# Substitutions in a nanobody against a cold-shock protein

The target was a cold-shock protein from Alphaproteobacteria.

Target sequence: MEKHRYEVGETVEFTAGGSYPPAARGRYTVLKQLPSEGQGYQYRVKNLADGHERMVREGQLSPEEQQPAAQAS

Starting nanobody, numbered sequentially along the chain: EVQLLESGGGLVQPGGSLRLSCAASGFDFSYRAMSWVRQAPGKGPEWVSGILALSGTTYYADSVKGRFTISRDNSKNTLYLQMNSLRAEDTAVYYCARKIYTATLGRWYISYRGQGTLVTVSS

Predicted complex (target, then binder):
């Protein structure tokens, strides 16, 4: 049985596609892991810029690729 | 369940080399940023090196830059640390760590850490 790829609290990129408007793209926080509904694992996520929550599929997300240089100390 | 199993530690003379391995299972290794963290006796944890999931970009603490090389083999679910020109101050337990980024804190943090492997650098 597969496991959820992304953890609660993790920042992910929503790369969208399908029926979502382009403005929905961006960085999100994973709020909750949701079960597969026959279309792969799902998540409730929250947009970092405007706080809008969405239900998204795992395949619509990618991991954060921001450099750890913010931790340079 | 998530597992991270470090190996390759041991006793080595100053100037020597070691290669650490970390076998990962129970998660999508190729989608996860990974790092090495070390803890010397009586000290707090120190981040050593990191590697990003998609780009494979590598990062190093100043104290190890030029001497250590992090790498990954996603086909084997394995993270590596090549340590060259070892010094006494490199003596520590080395931990393989799975990382996630949280924008609300503006930092990466460890979501899972292995049991560690001891590296002792001594004459």
């Amino acid at each position: 049985m597969e496991k959820h790829r992304y953890e609660v609290g993790e920042t992910v990129e929503f790369t969208a596609g399908g029926s979502y408007p382009p403005a929905a793209r961006g960085r999100y926080t994973v709020l909750k892991q949701l079960p597969s509904e026959g279309q792969g694992y799902q998540y409730r996520v929250k947009n970092l810029a405007d706080g809008h929550e969405r239900m998204v599929r795992e395949g619509q997300l990618s991991p954060e690729e921001q450099q750890p240089a913010a931790q340079a100390s | 369940e998530v597992q991270l199993l470090e190996s390759g530690g041991g006793l080595v003379q100053p100037g020597g080399s070691l290669r650490l391995s970390c076998a990962a299972s129970g998660f999508d290794f190729s989608y996860r940023a990974m790092s090495w963290v070390r803890q010397a006796p009586g000290k707090g944890p120190e981040w050593v090196s990191g590697i990003l999931a998609l780009s494979g970009t590598t990062y190093y603490a100043d104290s190890v830059k030029g001497r250590f090389t992090i790498s990954r083999d996603n086909s084997k679910n394995t993270l590596y640390l090549q340590m060259n020109s070892l010094r006494a101050e490199d003596t520590a337990v080395y931990y393989c760590a799975r990382k996630i980024y949280t924008a609300t804190l503006g930092r990466w943090y460890i979501s899972y850490r292995g049991q560690g492997t001891l590296v002792t650098v001594s004459s």

Every structure and every change in binding was computed, not measured.

## Step 1: Y101→R

The first substitution put arginine in place of the binder's Y101, in CDR3. The tyrosine hydrogen-bonded through its backbone to target T11, rested against T11, E64 and Q66, and also hydrogen-bonded to Q66.

The predicted change in binding was a large decrease, so the starting design remained the running best. The variant could not be placed reliably on the target. A flexible, charged chain probably could not replace the ring's flat packing surface.

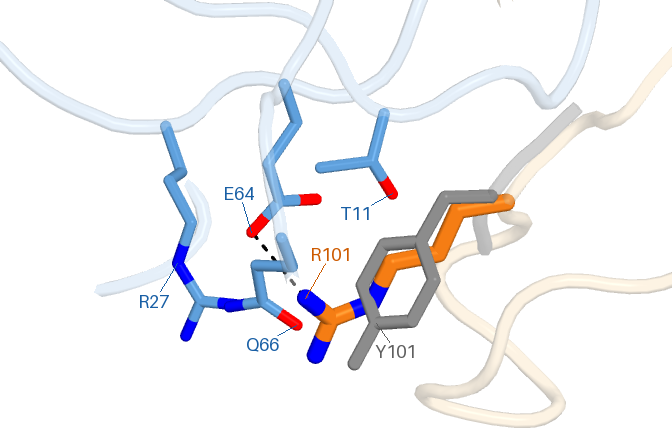
Y101→R beside target T11, R27, E64 and Q66, with the old side chain gray, the new one orange and target residues blue. Dashes in these pictures mark polar contacts in a single prediction; the text counts only contacts that most of the models share.

## Step 2: R32→S

In CDR1, the binder's R32 formed a salt bridge with target E10 and a hydrogen bond to the backbone of target R5. It was changed to serine.

The binder's predicted grip was thereby greatly loosened, and arginine stayed. No dependable model of the complex emerged. Serine is short and neutral, so it likely left the target's carboxylate without a partner.

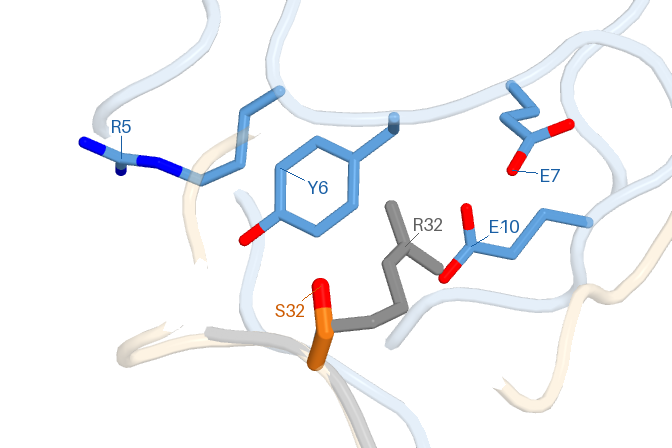
R32→S, overlaid on the earlier design's pose, with target R5, Y6, E7 and E10.

## Step 3: L54→K

Lysine replaced the binder's L54, a CDR2 residue that lay against target P63 and E65 and hydrogen-bonded to E65 through its backbone.

This seemed not to matter for predicted binding, and leucine was retained. Lysine kept both E65 contacts but left P63 and formed no salt bridge. The binder's neighboring A53 settled against P63 while losing its own hydrogen bond to E65. These gains and losses may have roughly canceled.

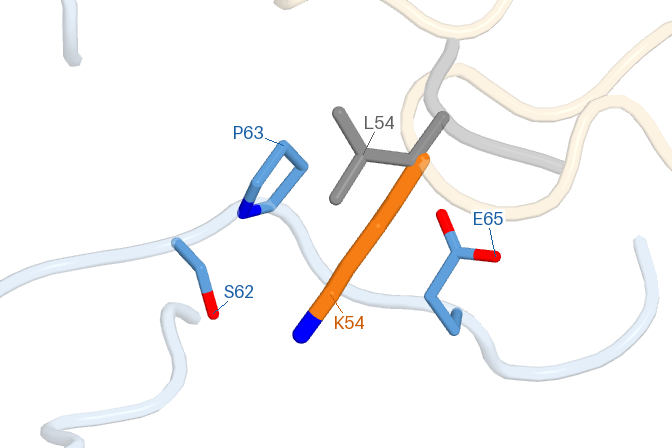
L54→K with target S62, P63 and E65.

## Step 4: T102→V

The binder's T102, in CDR3, only grazed target G9 and T11. Substituting valine exchanged its hydroxyl for a methyl group while preserving the branched shape.

The computed change in binding was an increase, and this variant became the running best. Valine grazed the same two residues, so the contacts did not explain the gain.

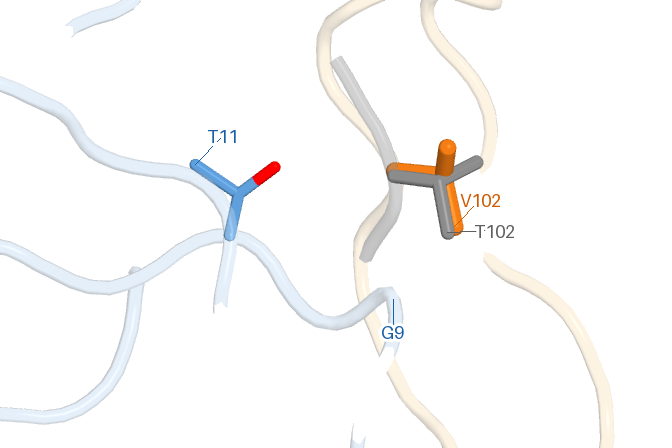
T102→V with target G9 and T11.

## Step 5: S111→K

With V102 carried forward, lysine was tried at the binder's S111, a CDR3 residue that hydrogen-bonded to target E7.

So altered, the binder had a far looser predicted hold, and the substitution was dropped. Its position on the target became uncertain. Although lysine complements glutamate in charge, it may have been too long for a spot where a small hydroxyl already reached E7.

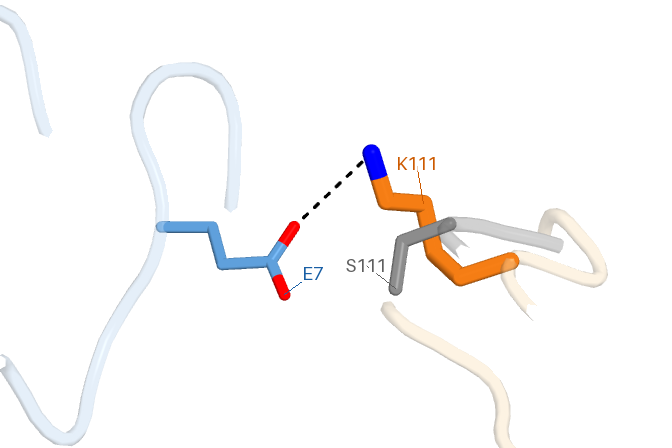
S111→K with target E7.

## Step 6: Y101→E

The binder's Y101 was next changed to glutamate. In the running best, it made backbone hydrogen bonds to target T11 and leaned on T11, E64 and Q66.

The substitution seemed to hurt predicted binding badly, so tyrosine stayed. There was no trustworthy bound arrangement to inspect. Glutamate might have been repelled by target E64, but arginine had also fared poorly, making the missing ring the likelier common cause.

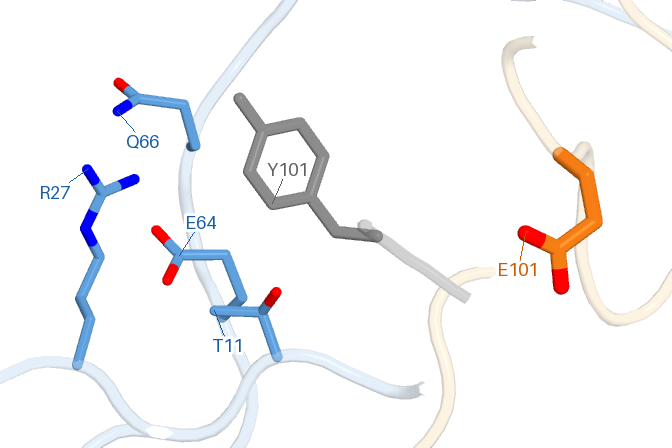
Y101→E, overlaid on the earlier design's pose, with target T11, R27, E64 and Q66.

## Step 7: L52→H

Histidine took the place of the binder's L52, in CDR2, which sat against target E65.

The predicted effect on binding was an increase, and H52 joined V102 in the running best. Histidine kept the E65 contact, reached target A69 and hydrogen-bonded to the backbone of target Q67. Elsewhere, binder Y101 and W108 gained contact with Q67, and W108 bonded to the backbone of target P68, while binder Y59 lost Q67 and Y101 lost Q66. A compact polar ring probably suited this loop because it could both pack and bond to exposed backbone, whereas leucine's side chain could only pack.

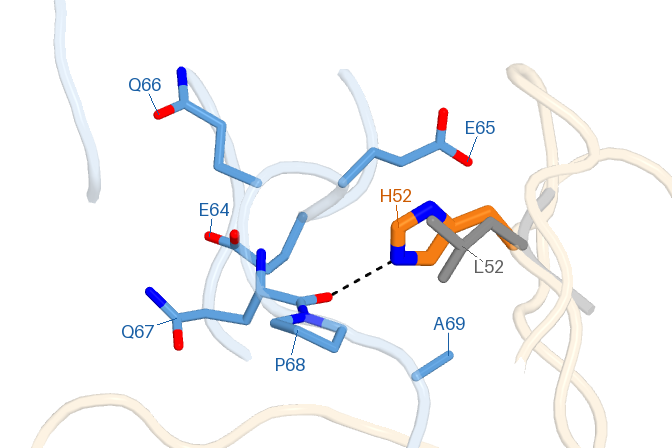
L52→H with the target stretch from E64 to A69.

## Step 8: R32→K

The binder's R32 now formed salt bridges with both target E7 and E10, alongside its hydrogen bond to the R5 backbone. It was replaced by lysine.

The binder's modelled grip was thereby tightened, and K32 was carried forward. Lysine gave up the R5 bond but kept both salt bridges and lay against E7. Target E2 also gained three binder partners: packing with V2, a backbone hydrogen bond with G26 and a salt bridge with R98. Set beside the serine result, this suggested that a long, positive side chain mattered more than the R5 bond. The gain itself may have come partly from the E2 contacts.

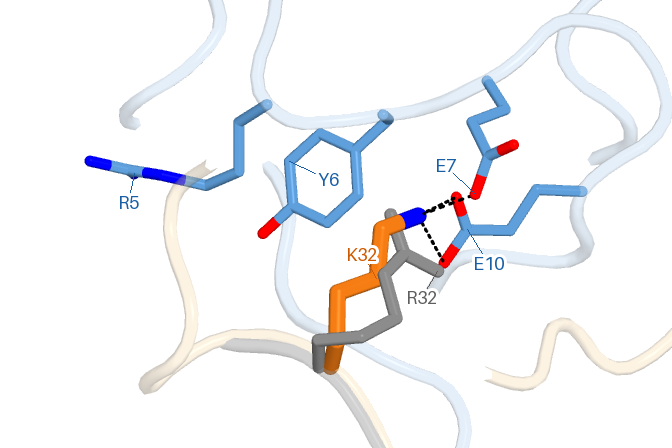
R32→K with target R5, Y6, E7 and E10.

## Step 9: W108→V

Valine was substituted for the binder's W108, in CDR3. The tryptophan touched target E64, Q67, P68, A69 and A72 and hydrogen-bonded to the P68 backbone.

In the prediction, this seemed to harm binding severely, and tryptophan was kept. The variant found no convincing placement. Valine was presumably too small to span that much of the target's C-terminal tail, and its side chain could donate no hydrogen bond.

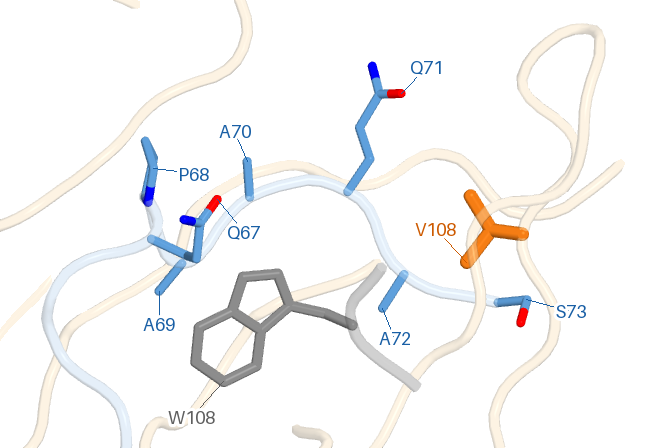
W108→V, overlaid on the earlier design's pose, with target Q67 through S73.

## Step 10: R107→N

The binder's R107, also in CDR3, hydrogen-bonded to S73, the last residue of the target sequence. It was changed to asparagine.

The predicted change in binding was essentially none, so the running best stood. Asparagine lost the bond and only brushed target Q71 and A72. A hydrogen bond to a chain end, which is often mobile and surrounded by water, may have been worth little.

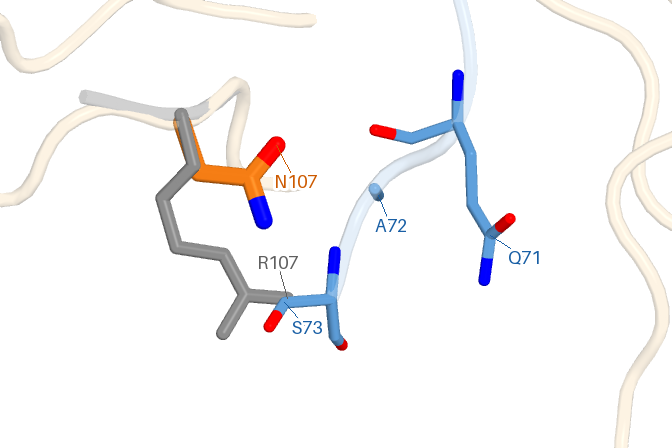
R107→N with target Q71, A72 and S73.

## Step 11: Y101→K

Lysine replaced the binder's Y101, which still made its backbone bonds to target T11 and now rested on T11, E64 and Q67.

This alteration left the binder with a much weaker computed grip and was set aside. Again, no reliable complex was obtained. With charges of both signs faring badly, the ring's packing seemed important, perhaps because it steadied the binder's backbone against the target strand carrying T11.

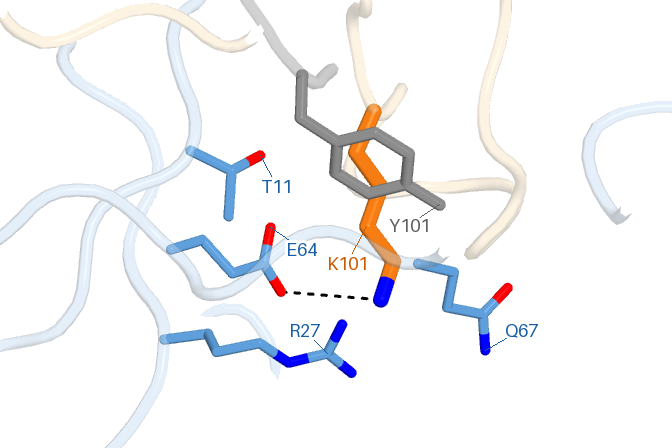
Y101→K with target T11, R27, E64 and Q67.

## Step 12: W108→Y

Tyrosine was tried at the binder's W108, which spread across target E64, Q67, P68, A69 and A72 and bonded to the P68 backbone.

The substitution appeared to hurt predicted binding, though less than valine had, and W108 remained. Tyrosine sat differently, touching target Q66 and Q71 and bonding to the backbones of Q66 and A70. Binder H52 switched its hydrogen bond from Q67 to Q66, and binder Y31 and Y101 gained packing. However, binder G26 lost its bond to target E2, and binder W47 lost contact with A70. The smaller ring likely held the tail in a less favorable arrangement.

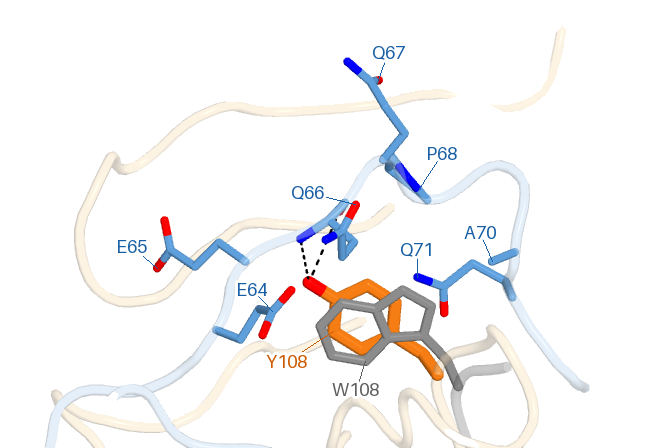
W108→Y with target E64 through P68, A70 and Q71.

## Step 13: H52→R

The binder's H52 touched target E65 and A69 and hydrogen-bonded to the Q67 backbone. Arginine was put in its place.

The computed result was a large decrease in binding, so histidine stayed. Arginine kept the E65 contact and bonded to the backbones of both Q67 and P68, but no longer touched A69. Binder Y59, I100 and W108 also lost their packing against target P68, E7 and A69, respectively. The longer side chain apparently disturbed the surrounding fit by more than an added hydrogen bond could repay.

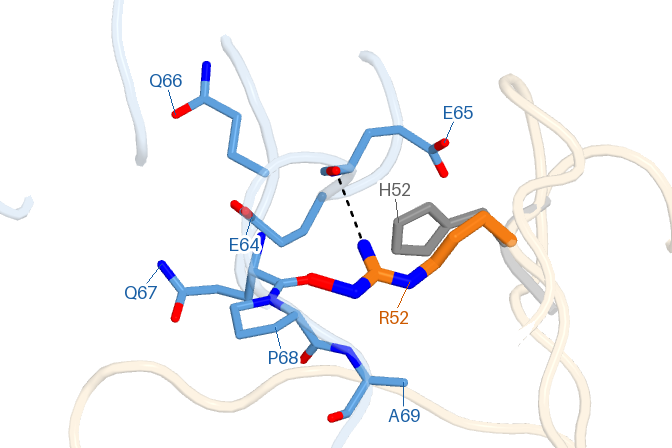
H52→R with target E64 through A69.

## Step 14: I51→G

Glycine replaced the binder's I51, a CDR2 residue in only marginal contact with target A69.

The binder's expected grip was left about as it was, and isoleucine was retained. Glycine was just as peripheral. Binder Y59 gained contact with target A70, while K32 lost its packing on target E7 and W108 its packing on E64. The isoleucine side chain probably contributed little directly to the interface.

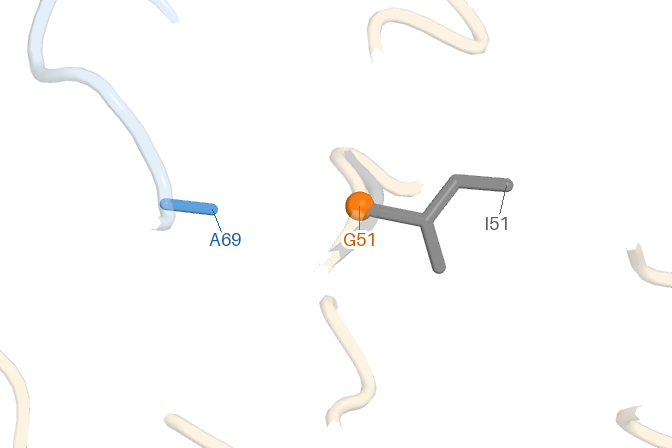
I51→G with target A69.

## Step 15: V102→Q

The binder's V102, which lightly brushed target G9 and T11, was changed to glutamine.

This seemed to make little difference to predicted binding, and valine stayed. Glutamine made the same faint contacts. Because a longer, polar residue did about as well, hydrophobicity alone was unlikely to explain valine's advantage over threonine.

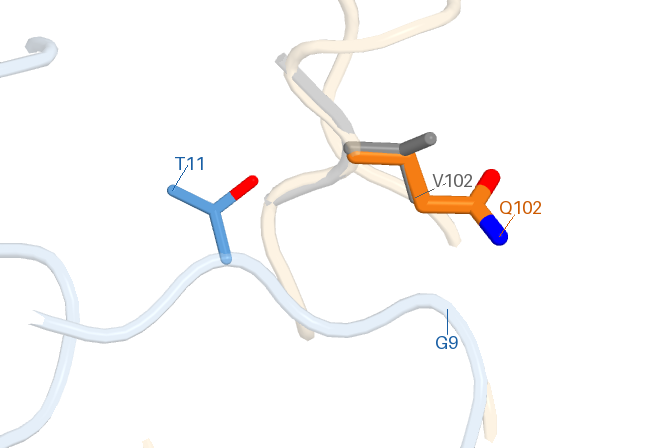
V102→Q with target G9 and T11.

## Step 16: A103→N

Asparagine was substituted for the binder's A103, in CDR3. The alanine nestled against target T11 and L48 and hydrogen-bonded to T11 through its backbone.

The predicted change in binding was a steep decrease, and the running best was unchanged. The complex could not be modelled with confidence. A larger, polar side chain probably did not fit where the methyl group met L48.

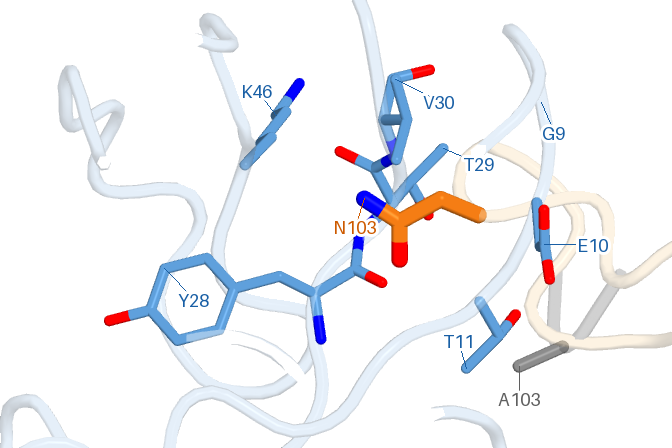
A103→N, overlaid on the earlier design's pose, with target G9 through T11, Y28 through V30 and K46.

## The resulting design

The best design overall carried T102→V, L52→H and R32→K. It was predicted to bind far better than the start, and its interface was modelled with confidence.

Final sequence: EVQLLESGGGLVQPGGSLRLSCAASGFDFSYKAMSWVRQAPGKGPEWVSGIHALSGTTYYADSVKGRFTISRDNSKNTLYLQMNSLRAEDTAVYYCARKIYVATLGRWYISYRGQGTLVTVSS

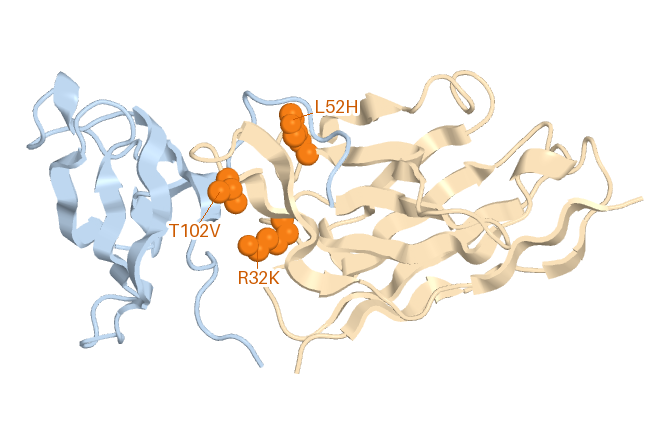
The whole final complex, with the target pale blue, the binder pale orange and the side chains that differ from the start as orange spheres.

## What this target wanted from a binder

Along the target strand carrying T11, the predictions favored backbone hydrogen bonds from CDR3, with tyrosine at binder position 101 and a small alanine at 103. At the acidic patch of target E7 and E10, they favored a long, positive side chain at binder position 32, lysine over arginine, and a short hydrogen-bonding serine at 111. Against the target's C-terminal tail, they favored rings able both to pack and to bond to backbone: histidine at binder position 52 and tryptophan at 108.

Binder positions 51, 54 and 107 tolerated the one substitution tried at each, and 102 did about equally well with valine or glutamine. The predictions argued against putting a charge at 101, shrinking 108, enlarging 103 or cutting 32 back to a short, neutral residue. They also gave no support to adding positive charge merely because a target glutamate lay nearby: lysine at 54 gained nothing, while lysine at 111 and arginine at 52 sharply weakened predicted binding.